An arginine on a loop, just ahead of a short helix, marks one end of this site on a histidine kinase from Pseudomonas. The sequence shown may be a single domain of the protein.

Target: MHQPYVLIHQARPSHQILLHQALNAQGMFHVRISETSADLDACLNADHRPDLLILDHAMPTRAGLALLEQQHRTRALLFVGQATPERRNLAQEARNRGLWVLAELPWPLSMPSLQRALQALQVRPWRRIQTVTSAPHAH

The starting binder, an 85-residue minibinder: SEEEEAIRETFRRIERYVDDPDEEDAEKLENLADFAFYLDQLDGPLKSRLAPKPTFSPASPVVQDLIAHIARLKKKIKAKQEELQ

Backbone model:
């Protein structure tokens, strides 16, 4: 609750390691890595659903579309990587289905671009009822 | 600090990956290039934190250790890349 739960689904070991470090550099330490579709399904069907799912933009189109059809428990998506040249843009397919896509980021990963995308996950859209301390919380 | 410990853990993961004998050479080379780029990106900011200060030491031992560790990892990655070519 205090930190967003981030699930990384990337097959390439360097991408897994570097995304994990990039998230840690942004103060996000509640991170899990999913390598296989079966592990991804298990994570997405657990009671504690991710706030952010980071997907490989280069994943096979059929697998990506199947994932999007079953997607129902994730608040936001982030696509990292290059789309395959002969296929649909999975990020656009997600948007067409009403899913919240924070960004599409290429490799190598730009830390400023990642930071901007993650700022949208800040959970302070409204403070009408429970006035938090001004300073969140320390402001 | 959590961030410094996370960086050191990342360095250990990179080193284990380099030492792992498995994987196809082409994919291994791509992963090694990704790590080399990351280490280059990290190196500059850390070195700028070594800028001179009055009479006290320019930087903490942790920053100096991280910079030395980056140098060792880059050397190891380069040696592995040459082996796999």
């Amino acid at each position: 609750m205090h930190q967003p739960y981030v699930l990384i689904h990337q097959a390439r070991p360097s991408h897994q390691i570097l995304l994990h470090q990039a998230l840690n550099a942004q103060g996000m330490f509640h991170v899990r890595i999913s390598e296989t579709s079966a592990d991804l399904d298990a994570c997405l069907n657990a009671d504690h659903r991710p706030d952010l799912l980071i997907l490989d933009h280069a994943m096979p189109t059929r697998a990506g579309l199947a994932l999007l059809e079953q997607q129902h428990r994730t608040r936001a998506l982030l696509f990292v990587g290059q789309a395959t040249p002969e296929r649909r843009n999975l990020a656009q397919e997600a948007r067409n289905r009403g899913l919240w896509v924070l960004a599409e980021l290429p490799w190598p990963l730009s830390m400023p671009s990642l930071q901007r995308a993650l700022q949208a996950l800040q959970v302070r859209p409204w403070r009408r009822i429970q006035t938090v301390t001004s300073a969140p919380h320390a402001h | 600090s959590e961030e410094e410990e996370a960086i050191r853990e990342t360095f250990r993961r990179i080193e284990r990956y380099v030492d792992d004998p498995d994987e196809e050479d082409a994919e291994k080379l791509e992963n090694l290039a990704d790590f080399a780029f990351y280490l280059d990106q990290l190196d500059g900011p850390l070195k700028s934190r070594l800028a001179p200060k009055p009479t006290f030491s320019p930087a903490s031992p942790v920053v100096q250790d991280l910079i030395a560790h980056i140098a060792r990892l880059k050397k190891k990655i380069k040696a592995k890349q040459e082996e796999l070519q």

The binder's first two helices face the target's R12, the helix running from P13 through N24, and loops carrying F29 and P108. All structures and binding changes here are computed, not measured. Each round makes one or more swaps in the parent, the best design so far.

Problem. Does F37I leave predicted binding unchanged?

Solution. No, it goes up, and this variant becomes the parent. Position 37, in the binder's second helix, rests against target P108 with either side chain. A compact, branched group may fit the proline better than a broad ring, enough to outweigh a lost backbone hydrogen bond between binder E30 and target R12.

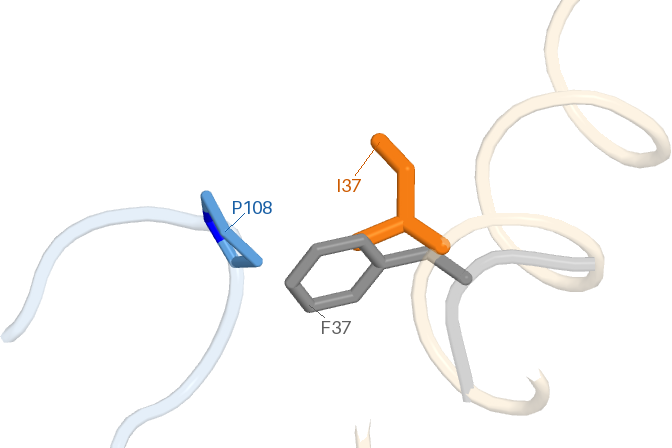
F37I beside target P108, with the old side chain gray, the new one orange and target residues blue. These views use one predicted model apiece and draw its polar contacts as dashes; only those that persist from model to model count as bonds in the text.

Problem. Does Y38I improve predicted recognition of the target?

Solution. No, recognition worsens sharply, and the parent stays. The binder's Y38, also in the second helix, lies against target L18 and Q21. Isoleucine gives up Q21 and meets S14, I17 and L18, while binder R13 loses its hydrogen bond to target H20. New contacts elsewhere do not compensate, suggesting that the ring helps seat the binder.

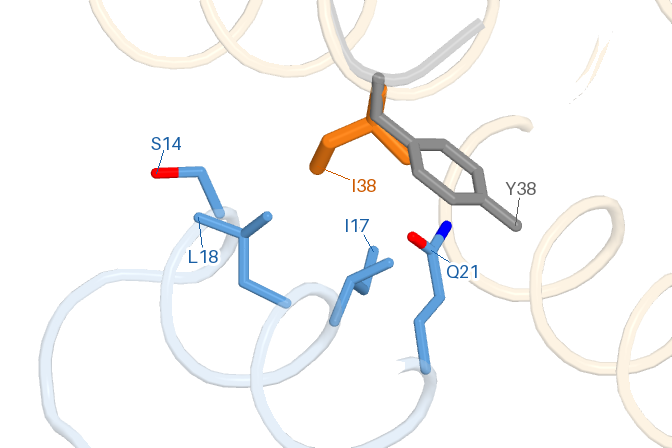
Y38I with target S14, I17, L18 and Q21, the old binder overlaid on the new pose.

Problem. Hypothetically, would D34S make this binder worse or better at binding the target?

Solution. Much worse, by prediction, so it is dropped. From the second helix, binder D34 forms a salt bridge with target R12 and a hydrogen bond with S14. Short, neutral serine keeps neither and bonds to target Q21 as the pose shifts, while binder T10 lets go of Q21. The aspartate appears to hold the binder in register.

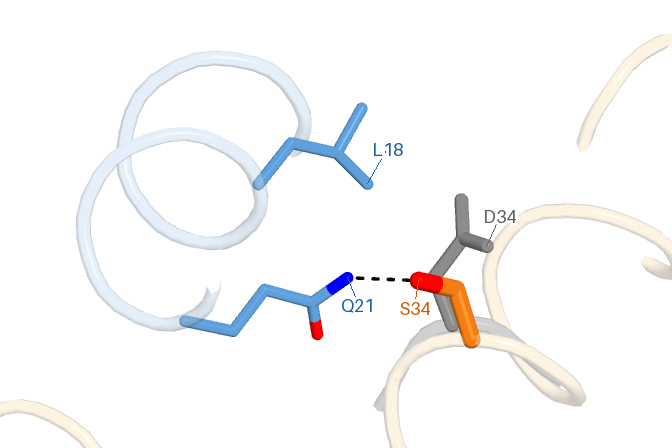
D34S with target L18 and Q21, the old binder overlaid on the new pose.

Problem. True or false: I37V would cost the binder some of its predicted binding.

Solution. False; binding is about the same, and the parent keeps I37. Valine still touches target P108, so isoleucine's extra carbon seems to add little.

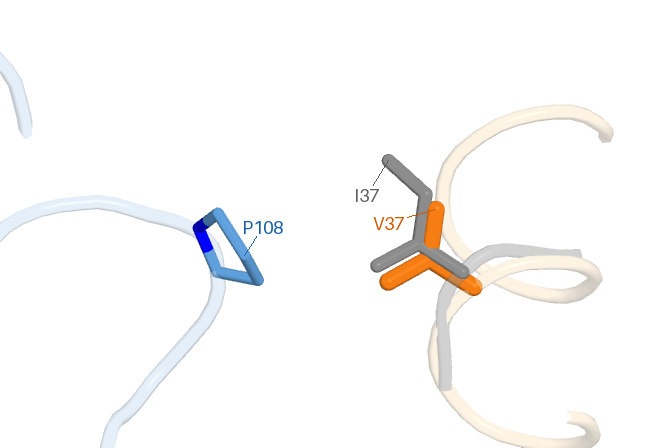
I37V next to target P108.

Problem. True or false: the F35K variant would outperform the parent in predicted binding.

Solution. False, it falls far behind and is discarded. The binder's F35, in the second helix, covers target S14, I17 and L18. With lysine, the binder cannot be placed reliably, so its contacts are unknown. Burying a charge against this largely nonpolar patch is probably costly, as is losing the ring.

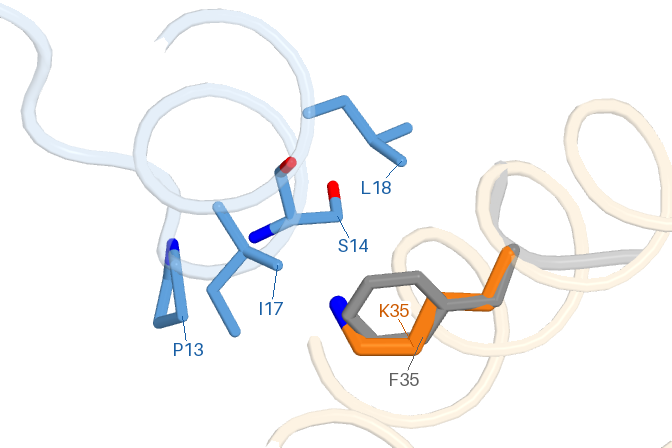
F35K overlaid on the parent's pose, near target P13, S14, I17 and L18.

Problem. Is predicted binding unchanged by D34F?

Solution. No, it drops steeply, and D34 stays. Phenylalanine lies against target S14, H15 and W107, but cannot make the salt bridge to R12 or the hydrogen bond to S14. Binder A6 also leaves target N24, and binder T10 loses its bond to target Q21. As with serine, the missing carboxylate is the likely cause.

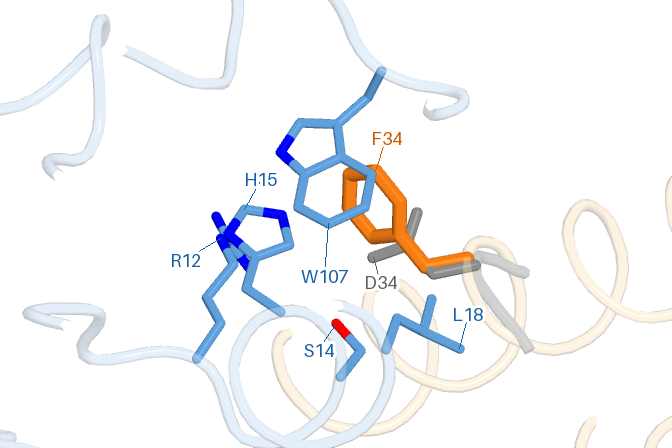
D34F among target R12, S14, H15, L18 and W107.

Problem. Is Y38F expected to improve recognition of the target?

Solution. Yes, recognition improves, and this becomes the parent, carrying F37I and Y38F. The ring still meets target L18 and Q21. Tyrosine's hydroxyl has no hydrogen bond to the target, so removing it may spare the cost of burying an unpaired polar group.

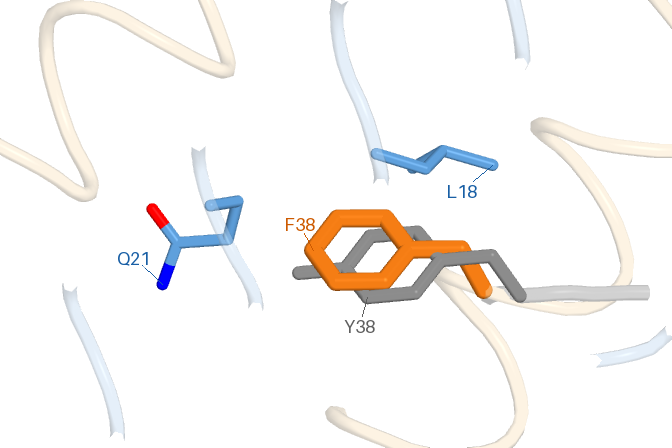
Y38F against target L18 and Q21.

Problem. Would R13L, E30Y and N31L together make predicted binding worse or better?

Solution. Far worse, and none is kept. In the parent, first-helix R13 touches target I17 and hydrogen bonds to H20. On the binder's second helix, E30 forms a salt bridge with target R12, and N31 bonds to the backbone and side chain of target S14. The variant has no trustworthy pose. Stripping so much polar chemistry plausibly explains this, but no single swap can be blamed.

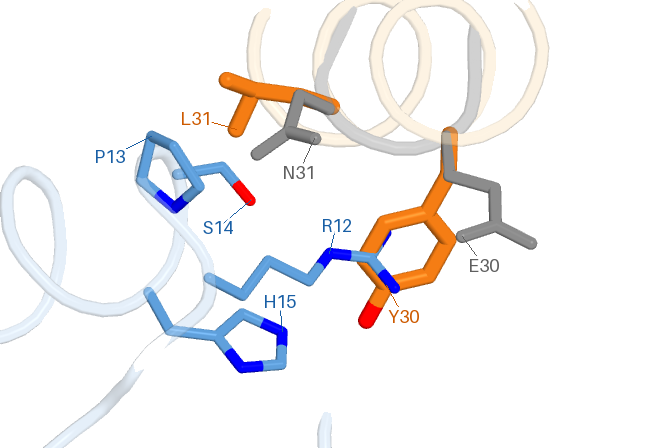
N31L and E30Y overlaid on the parent's pose, near target R12, P13, S14 and H15.

Problem. True or false: F35L would cost the binder some predicted binding.

Solution. True, a great deal is lost, and F35 stays. Leucine reaches the same target residues, S14, I17 and L18, so the contacts alone do not explain the drop. Taken with the lysine result, it suggests that this patch needs the broad face of a ring.

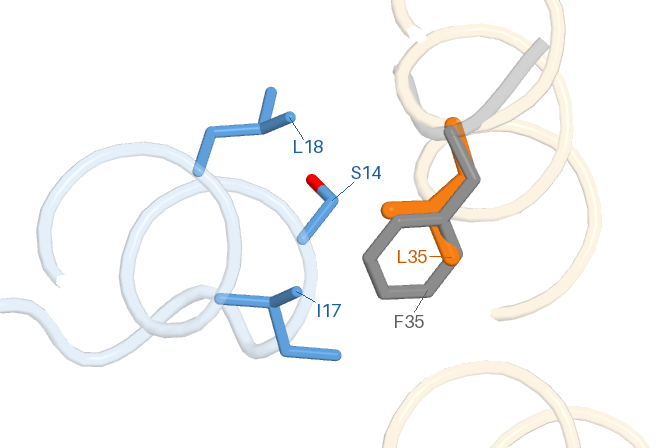
F35L with target S14, I17 and L18, the old binder overlaid on the new pose.

Problem. True or false: a variant with R13K, N31Q and K53Q is predicted to beat the parent.

Solution. False, it underperforms and is set aside. Binder K13 still touches target I17 but lacks the hydrogen bond to H20. Binder Q31 keeps the bond to the backbone of target S14 and loses the one to its side chain. Position 53, in a binder loop, has no lasting target contact either way. Either missing bond could contribute.

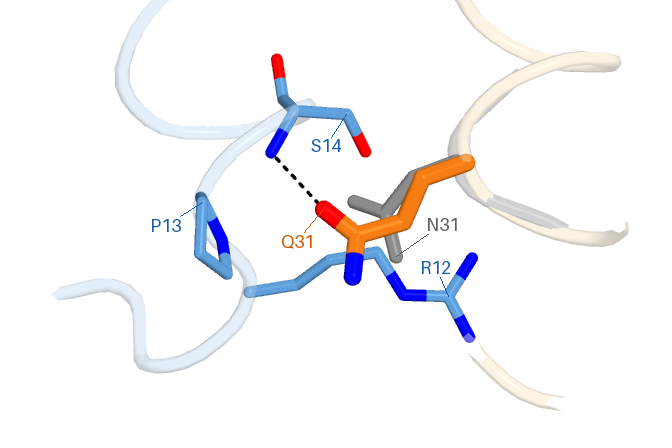
N31Q near target R12, P13 and S14.

Problem. Do I7V, R13L and F38L together leave predicted binding unchanged?

Solution. No, it falls a long way, so the parent stands. In the binder's first helix, V7 loses a faint contact with target Q21, and L13 keeps target I17 but cannot bond to H20. Binder L38 still meets target L18 and Q21, yet binder F35 slips off L18 and binder T10 loses its bond to Q21. The loss may be shared among the swaps.

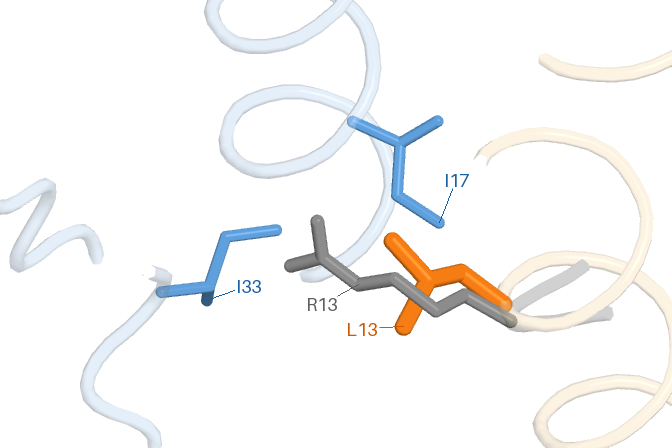
R13L with target I17 and I33, the old binder overlaid on the new pose.

Problem. Does F38T confer better predicted recognition of the target?

Solution. No, recognition is much poorer, and F38 stays. Threonine keeps target Q21 but loses L18, as does binder F35. New contacts from binder A6 to target F29 and binder L42 to target Q21 do not make up for it. Every variant without a ring at 38 has fared badly, which points to a need for aromatic bulk.

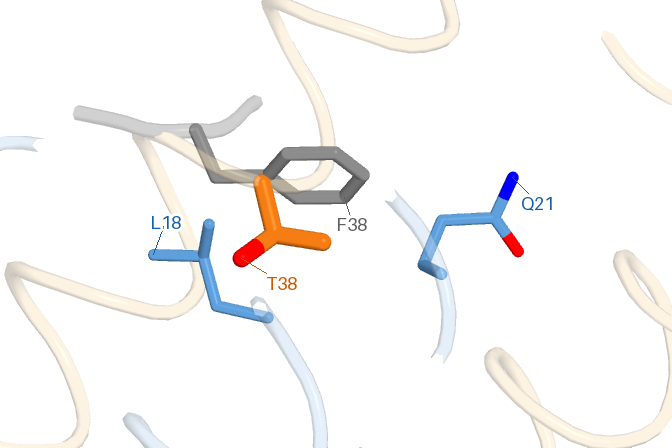
F38T beside target L18 and Q21.

Problem. Hypothetically, would R13K alone make the binder worse or better?

Solution. Neither, by prediction, so the parent keeps R13. Lysine is also long and positive, and here it both touches target I17 and hydrogen bonds to H20. The earlier loss with R13K, N31Q and K53Q therefore seems to need the other swaps, with N31Q the likelier suspect because it sits at the interface.

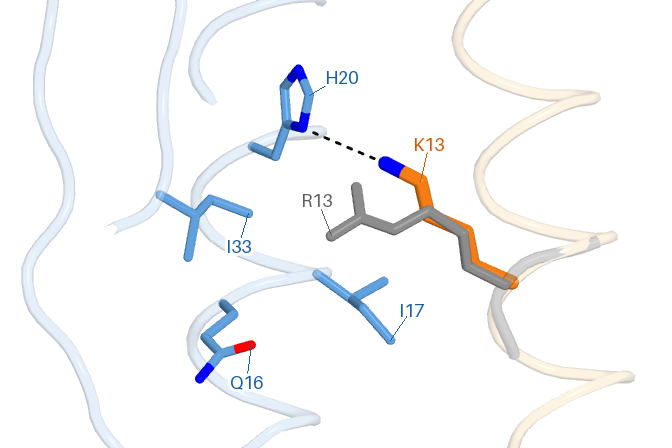
R13K among target Q16, I17, H20 and I33.

Problem. True or false: E3Q, R13A and E23K together would cost some predicted binding.

Solution. True, binding is lost, and the swaps are dropped. Binder Q3, in the first helix, brushes target N24 and A25 as well as F29, while the swap at binder loop position 23 removes a slight touch on target P13. Binder A13 keeps target I17 but cannot bond to H20, and binder T10 loses its bond to target Q21. Those bonds may account for the decline, though no swap is isolated.

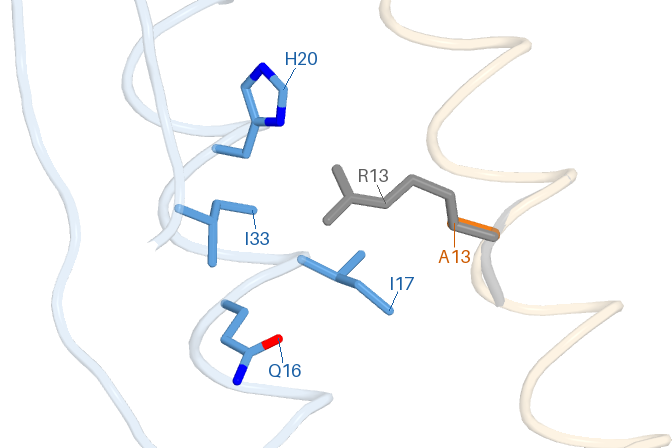
R13A among target Q16, I17, H20 and I33.

Problem. True or false: the E30Q variant would outperform the parent in predicted binding.

Solution. False, the two roughly tie, and E30 stays. Glutamine replaces the salt bridge to target R12 with a hydrogen bond and lies against the arginine. A neutral polar partner seems sufficient here, perhaps because binder D34 still supplies a negative charge.

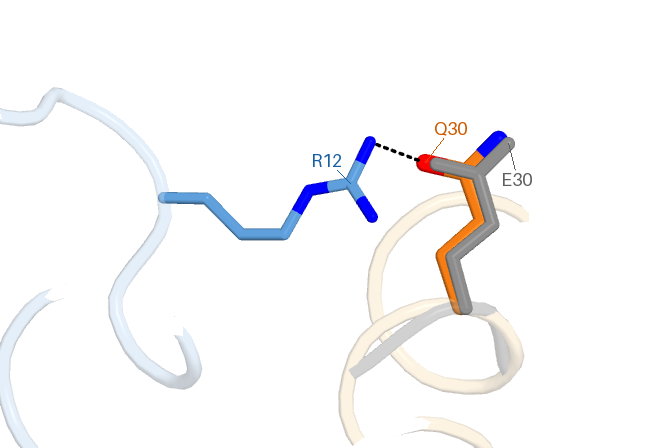
E30Q next to target R12.

Problem. Do E2R, I7L and Y17V together leave predicted binding unchanged?

Solution. No, it goes up, and all three first-helix swaps are kept. Binder R2 lies against target F29 as the glutamate did, and binder E3 now settles there too. Binder L7 turns a marginal touch on target Q21 into a full contact. Binder V17 only grazes target P13 and I17, where tyrosine rested on P13. Closer packing at Q21 and F29 may explain the gain, but the credit cannot be divided.

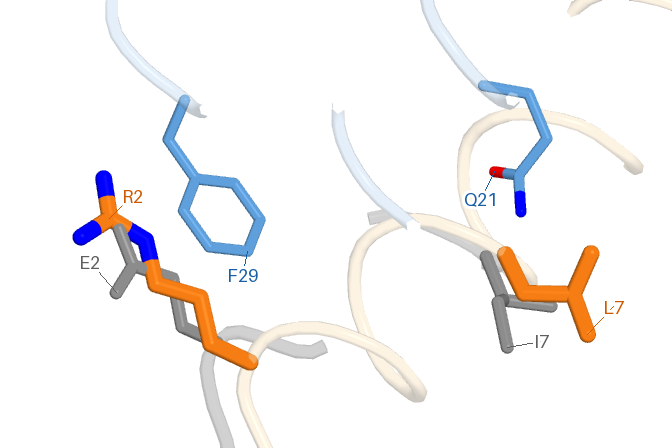
E2R and I7L with target Q21 and F29.

This variant is the best overall. It carries E2R, I7L, Y17V, F37I and Y38F, has a confidently modelled interface, and is predicted to bind far better than the starting design.

Final sequence: SREEEALRETFRRIERVVDDPDEEDAEKLENLADFAIFLDQLDGPLKSRLAPKPTFSPASPVVQDLIAHIARLKKKIKAKQEELQ

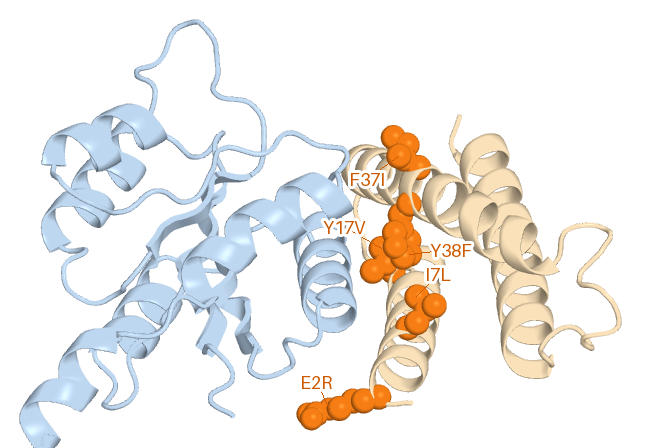
The final complex, with the target pale blue, the binder pale orange and the side chains that differ from the start as orange spheres.

For this target, the predictions favor phenylalanine at binder positions 35 and 38, covering the target's surface from S14 through I17 and L18 to Q21. They favor aspartate at binder 34, paired with target R12 and S14, and a compact branched residue, isoleucine or valine, at binder 37 against target P108.

Around that core, the better designs keep binder N31 bonded to target S14 and binder T10 bonded to target Q21, though neither is tested alone. Arginine or lysine serves at binder 13 to reach target H20, and glutamate or glutamine at binder 30 to meet target R12. Binder R2, L7 and V17 are favored as a set.

The predictions argue against giving up either ring, putting a charge at 35, trading the carboxylate at 34 for serine or an aromatic group, and replacing several polar contacts with nonpolar ones at once.